Scientist: The target is the replication protein A 14 kDa subunit from ants (Formicidae): MSDIRILGKRLAQRIGQEAIVLGRITEKSSDSKSAEITTTDDARINVTFLEPFDNTSGYIEVRGTVKSKSTMSCSSFVCFPPSMTKDFDSNGYNTMVNVRCAVGNQLEGVFYGD

The starting minibinder is: MNLVELLKEMIRTIFDVFDFPKEGKLKEAKSAFERFKNLVKQARDKMPESEKGRFDETTSAIERFLEKFIQKLKENQ

Folding the sequences together gives this model.
């Protein structure tokens, strides 16, 4: 319960619940109130925001309520400076999240068996 | 600490290392990273030999990611 960080392809497992996902902005709506985020594991999700946001590209960490397997309602977010996410290592990040998710389950599957 | 406790603490520390850079806290990120590496060594010493290969692959991927992320924060200060 302490960490709600998940990979984009696991959104379906948390419908109606809060989650944190990381991805890059791949499209933004004309009113700037929604965006397509391509997650670090290549899921495409649509995120709706409380207010219009300024970024049109770059990595964003989104906290919000999962509405479906591919949609979220954002409550807060962090945009990364482009210099921090140059050549971003998605595999390393995804490994990190997968290891964290194993704490609620037995750890053997992540380290020993996947 | 036993192996399970070491693994849980190791996992907790991973996201400390990731979260400190987002707040510009370079010293804290470096300290958490050294702690993470120490916990990896301790856990490795306690696990069965048959499990060490996969453990090393997983922890190396995480170490490479975290080290690079900290370096980018350092370069941006």
């Amino acid at each position: 319960m302490s960490d709600i960080r998940i990979l984009g392809k696991r959104l379906a497992q948390r419908i109606g619940q809060e989650a944190i996902v990381l991805g890059r902005i791949t499209e933004k709506s004309s009113d700037s109130k929604s965006a397509e985020i391509t997650t670090t594991d290549d899921a495409r999700i649509n995120v709706t925001f409380l207010e219009p946001f300024d970024n049109t590209s770059g990595y964003i960490e989104v906290r919000g309520t999962v509405k479906s397997k591919s949609t979220m309602s954002c409550s807060s977010f962090v945009c990364f400076p482009p210099s921090m996410t140059k050549d971003f290592d998605s595999n390393g990040y995804n490994t990190m999240v997968n290891v964290r998710c194993a704490v609620g389950n037995q750890l053997e599957g992540v380290f020993y068996g996947d | 600490m036993n192996l399970v406790e070491l693994l849980k603490e190791m996992i907790r520390t991973i996201f400390d290392v990731f979260d400190f850079p987002k707040e510009g806290k370079l010293k804290e990120a470096k300290s958490a990273f050294e702690r993470f590496k120490n916990l990896v060594k301790q856990a490795r010493d306690k696990m069965p030999e048959s499990e060490k290969g996969r453990f090393d692959e997983t922890t190396s991927a995480i170490e490479r990611f975290l080290e690079k992320f900290i370096q980018k924060l350092k370069e941006n200060q």

Colleague: Every structure and outcome here comes from computation rather than measurement.

Scientist: Does Ile62→Tyr, in the binder's third helix, make it a weaker binder?

Colleague: Yes, it is predicted to be far weaker. Ile62 rests against target residues Thr95, Met96 and Val99, whereas the mutant cannot be placed reliably on the target. A bulky aromatic ring probably doesn't fit where the compact isoleucine does. The starting design remains the parent sequence.

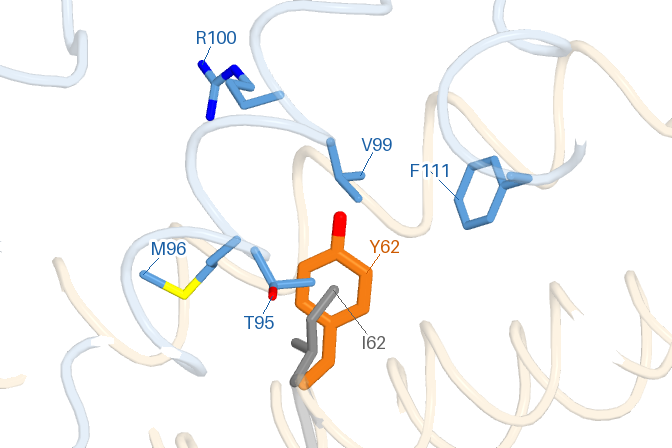
Ile62→Tyr laid onto the parent's pose, with the old side chain gray, the new one orange, and target Thr95, Met96 and Val99 blue. The close-ups each come from a single predicted structure, whose polar contacts are dashed; the discussion ignores those that don't recur across predictions.

Scientist: Are Glu49→Asp, Arg54→Gln and Gln71→Glu, together in helix 3, likely to harm binding?

Colleague: Yes, harm is predicted, so they are dropped. Arg54 lies against target Phe111 and Tyr112 and forms a salt bridge with Asp114; the shorter, neutral glutamine holds none of these contacts. Binder positions 49 and 71 have no lasting contact either way, which makes Arg54→Gln the likeliest cause.

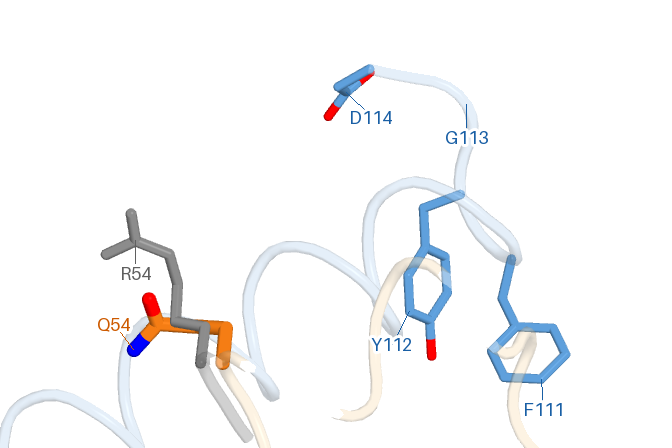
Arg54→Gln beside target Phe111, Tyr112 and Asp114.

Scientist: Good or bad for binding: Val4→Leu and Arg12→Asn in helix 1, with Ala61→Leu in helix 3?

Colleague: Good, by prediction, and this becomes the parent sequence. The longer Leu4 settles against target Leu107, which valine only grazes. Asn12 hydrogen-bonds to target Arg100, replacing an arginine that may repel it. Leu61, like alanine, only skims target Gly92 and Thr95, and also brushes Asn91. No single mutation can take the credit.

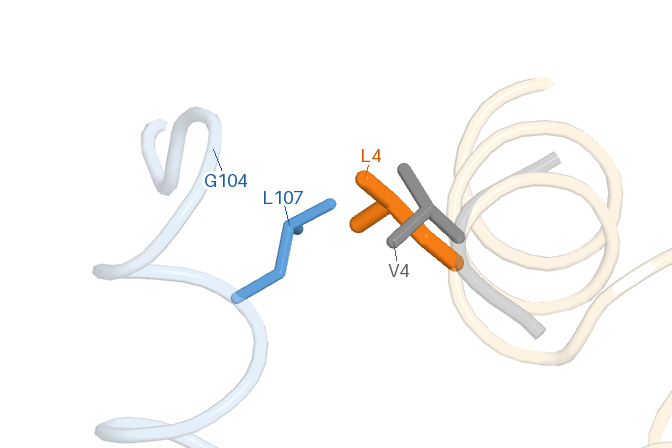
Val4→Leu near target Gly104 and Leu107.

Scientist: Do Leu7→Ala in helix 1, with Glu51→Pro and Phe55→Met in helix 3, compromise recognition of the target?

Colleague: Yes, modelled recognition suffers, and the parent sequence stays. Leu7 packs against target Phe111 and Phe55 brushes it; the mutant loses both contacts, with Ala7 just reaching target Val103. Binder position 51 makes no stable contact in either design, but proline could also disturb the helix.

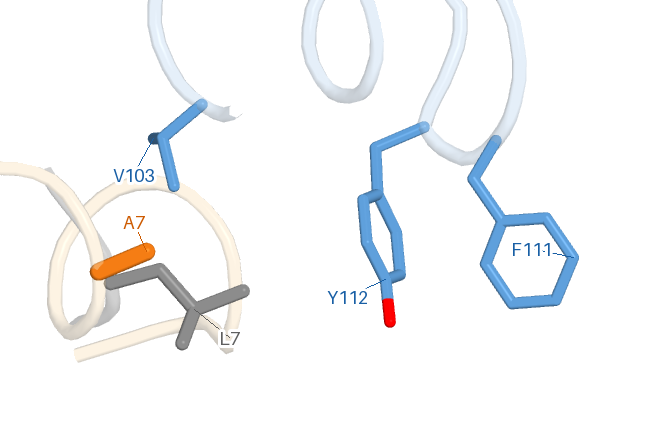
Leu7→Ala with target Val103, Phe111 and Tyr112.

Scientist: Do Leu4→Ala and Asn12→Thr, with Phe65→Ile in helix 3, confer improved recognition?

Colleague: No, predicted recognition is far worse, with no dependable binding arrangement, so they are discarded. In the parent, Phe65 nestles among target Phe88, Asp89, Gly92, Tyr93 and Met96, a surface isoleucine probably cannot cover. Leu4's packing on target Leu107 and Asn12's bond to target Arg100 are also at stake, so the blame may be shared.

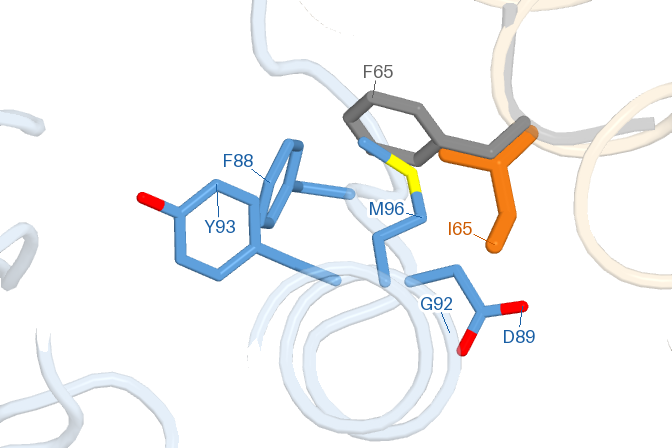
Phe65→Ile among target Phe88, Asp89, Gly92, Tyr93 and Met96.

Scientist: Does Pro21→Val, in helix 1, weaken the binder?

Colleague: No, it is predicted to bind more strongly, and Val21 joins the parent sequence. Both side chains merely graze target Met84, so that contact doesn't explain it. Elsewhere, binder Phe18 gains packing on target Arg5, and binder Asp19 no longer sits close to the like-charged target Glu61. Removing proline may let the helix settle more favorably.

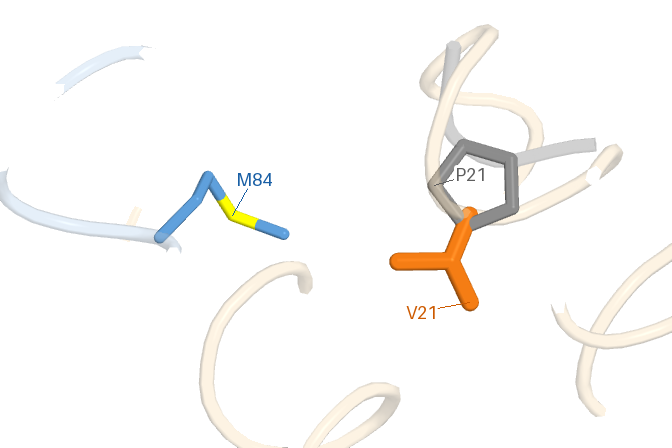
Pro21→Val next to target Met84.

Scientist: Are Phe18→Lys and Val21→Leu in helix 1, plus Lys72→Val in helix 3, likely to be harmful?

Colleague: Yes, they are expected to be very harmful and aren't kept. No convincing complex emerges. Phe18 normally lies against target Arg5, Tyr93 and Met96, and lysine would swap that ring for a positive charge near an arginine. Valine also cannot reproduce Lys72's hydrogen bond to the backbone of target Lys86. The effects can't be separated here.

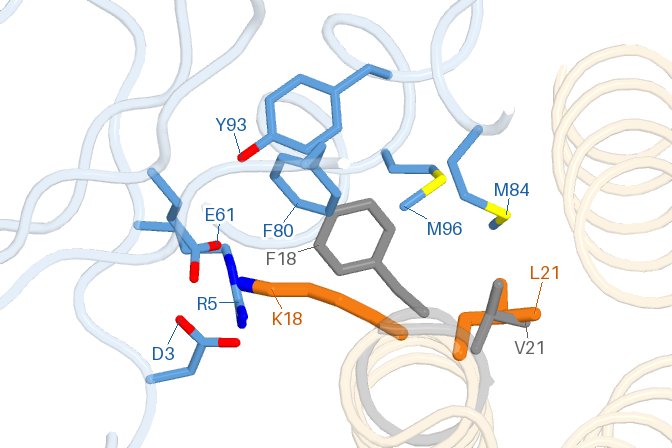
Phe18→Lys and Val21→Leu laid onto the parent's pose, near target Arg5, Met84, Tyr93 and Met96.

Scientist: Good or bad for binding: Phe65→Trp?

Colleague: Neither, as computed, so Phe65 stays. Tryptophan keeps the same target neighbors and adds a hydrogen bond to the backbone of target Asp89. Meanwhile binder Phe18 loses its packing on target Arg5 and Met96, which may cancel the gain.

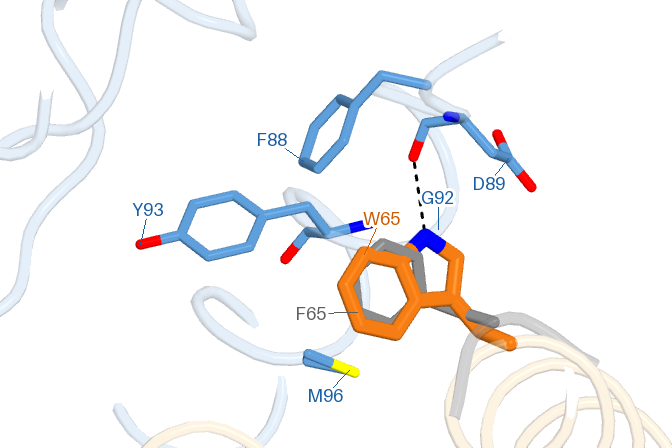
Phe65→Trp with target Phe88, Asp89, Gly92, Tyr93 and Met96.

Scientist: Do Ile14→Ala and Phe18→Tyr in helix 1, with Leu61→Val, compromise recognition?

Colleague: No, predicted recognition improves, and all three enter the parent sequence. Tyr18 keeps a ring against target Tyr93 and hydrogen-bonds to target Glu61, though it gives up packing on Arg5 and Met96. Val61 sits against target Thr95 more snugly than leucine. Ala14 largely withdraws from target Met96, but binder Ile11 now reaches it, and binder Lys68 gains a salt bridge to target Asp89. The new hydroxyl plausibly helps, though its effect isn't isolated.

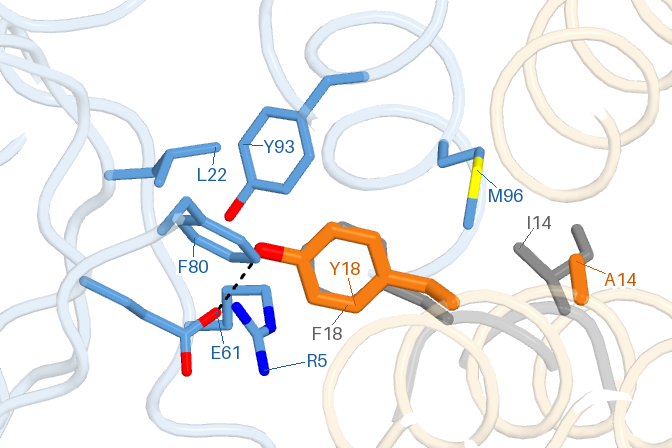
Phe18→Tyr and Ile14→Ala near target Arg5, Glu61, Tyr93 and Met96.

Scientist: Does Leu4→Phe, with Lys68→Gln and Asn76→Val in helix 3, improve recognition?

Colleague: No, modelled recognition is about the same, and the parent sequence stands. Leu4 now lies on target Gln106, and phenylalanine extends that contact to Val103. Gln68 loses the salt bridge to target Asp89, while Val76 keeps target Met84 but loses the hydrogen bond to Ser83. Extra packing may offset the polar losses.

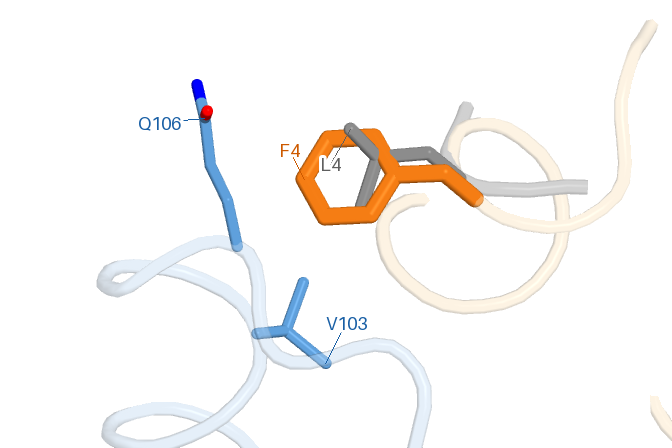
Leu4→Phe beside target Val103 and Gln106.

Scientist: Does Glu51→Arg make this a weaker binder?

Colleague: No, predicted binding is essentially unchanged, and Glu51 stays. Neither side chain engages the target steadily, which probably explains why reversing the charge is tolerated. Binder Lys72 loses its hydrogen bond to target Lys86 at no evident cost.

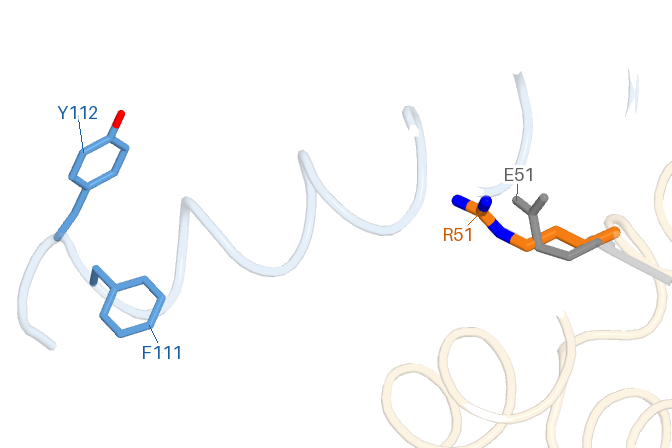
Glu51→Arg with target Phe111 and Tyr112.

Scientist: Is combining Ile62→Tyr, Phe65→Trp and Leu66→Lys in helix 3 likely to hurt binding?

Colleague: Yes, severely in the prediction, so the mutant is set aside. It has no reliable placement, whereas all three parent residues press on target Met96. Tyr62 alone is already very damaging and Trp65 alone is neutral, so the tyrosine could suffice. Lys66 may add a penalty by putting charge against methionine.

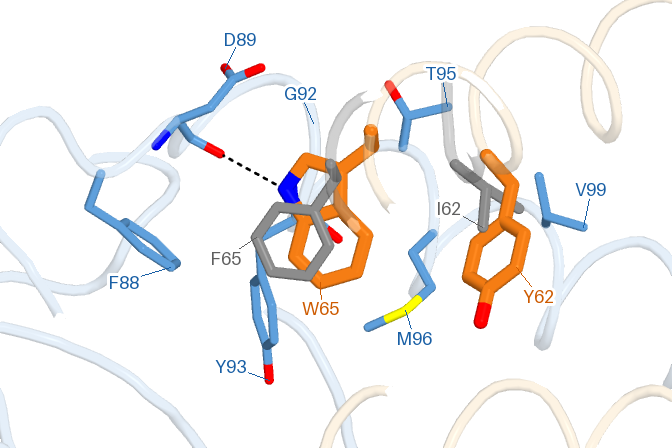
Phe65→Trp and Ile62→Tyr among target Phe88, Tyr93, Thr95, Met96 and Val99.

Scientist: Good or bad for binding: Tyr18→His, Val21→Tyr and Glu51→Met?

Colleague: Bad, as predicted for the three together, and none is kept. His18 only brushes target Glu61 and Tyr93, losing tyrosine's hydrogen bond and packing. Tyr21 gains packing and a backbone hydrogen bond at target Met84, and Met51 reaches target Phe111 and Tyr112. However, binder Lys22, Lys68 and Phe69 lose packing on target Val78, Asp89 and Met84, respectively. The new contacts apparently don't make up for those disrupted.

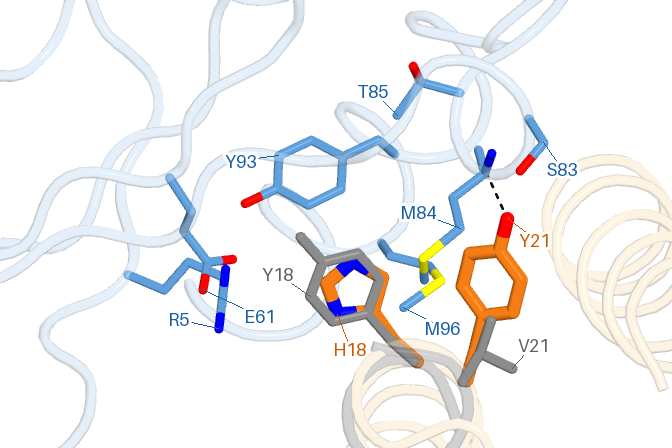
Tyr18→His and Val21→Tyr near target Arg5, Glu61, Met84 and Tyr93.

Scientist: Does Asn12→Asp compromise recognition?

Colleague: No, computed recognition is about the same, so Asn12 remains. In this parent it only grazes target Arg100, while aspartate forms a salt bridge there. The cost of stripping water from the charges may cancel their attraction.

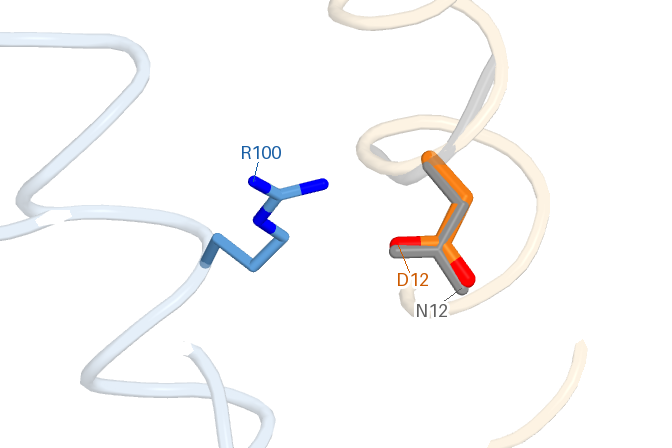
Asn12→Asp beside target Arg100.

Scientist: Do Lys8→Ser in helix 1, with Lys72→Leu and Asn76→Ile, confer better recognition?

Colleague: No, predicted recognition hardly moves, and the parent sequence is retained. Ser8 loosens the contact with target Val103. Leu72 and Ile76 still lie on target Met84 but lose the hydrogen bonds to target Lys86 and Ser83. Binder Lys68 trades its salt bridge with target Asp89 for backbone hydrogen bonds to Lys86 and Asp87, perhaps compensating.

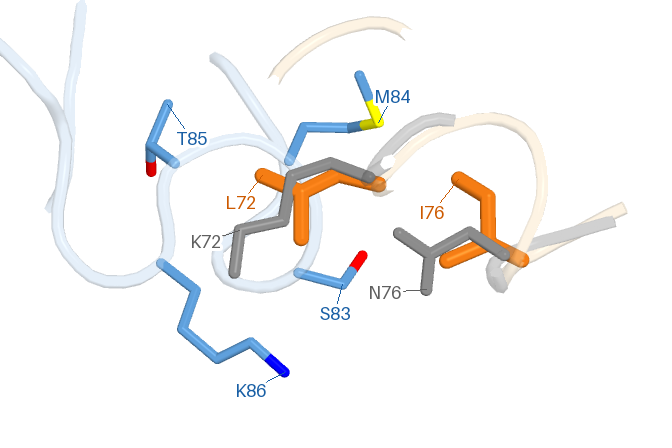
Lys72→Leu and Asn76→Ile along target Ser83, Met84, Thr85 and Lys86.

Scientist: Does Lys22→Ala, in helix 1, weaken binding?

Colleague: No, binding is expected to be much the same, and Lys22 stays. Lysine forms a salt bridge with target Glu61 and lies across Val78 and Phe80, but it also approaches the positive target Arg5. Alanine keeps only the Phe80 contact, so lost attraction and relieved repulsion may balance.

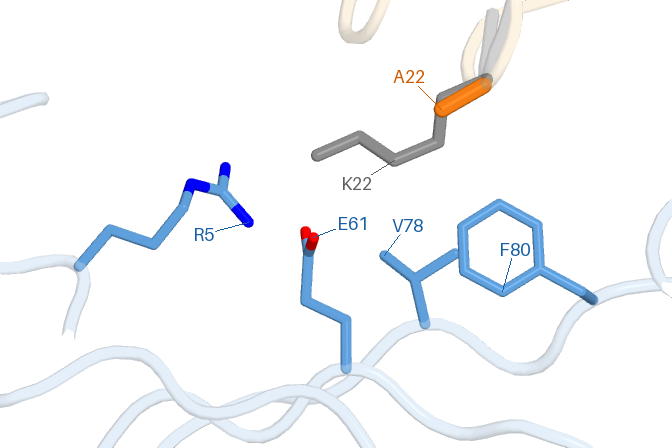
Lys22→Ala with target Arg5, Glu61, Val78 and Phe80.

Scientist: Which design comes out best overall?

Colleague: The one carrying Val4→Leu, Arg12→Asn, Ile14→Ala, Phe18→Tyr, Pro21→Val and Ala61→Val relative to the start. It is predicted to bind far better, with a confidently modelled interface: MNLLELLKEMINTAFDVYDFVKEGKLKEAKSAFERFKNLVKQARDKMPESEKGRFDETTSVIERFLEKFIQKLKENQ

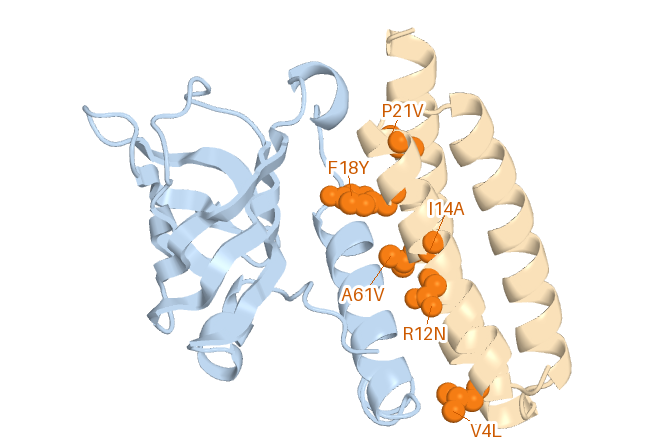
The whole final complex, with the target pale blue, the binder pale orange, and side chains that differ from the start as orange spheres.

Scientist: What does this target want from a binder?

Colleague: The predictions favor a hydrophobic face around target Met96, built from binder Ile11, Phe15, Ile62, Phe65 and Leu66. Position 62 suits a compact aliphatic side chain and position 65 an aromatic one. On either side, binder Phe55 and Thr58 cover target Phe111, and binder Phe69 covers target Phe80 and Met84. Valine is favored over proline at 21, and the best combination has Tyr18 bonding to target Glu61 and Val61 against target Thr95. Binder positions 8, 22, 68, 72 and 76 appear more forgiving, and an extra salt bridge or hydrogen bond need not help.

The clearest thing to avoid is tyrosine at 62. With less certainty, because they come in combinations, the predictions also disfavor lysine or histidine at 18, isoleucine at 65, lysine at 66, proline at 51, and trimming Leu7 or Arg54.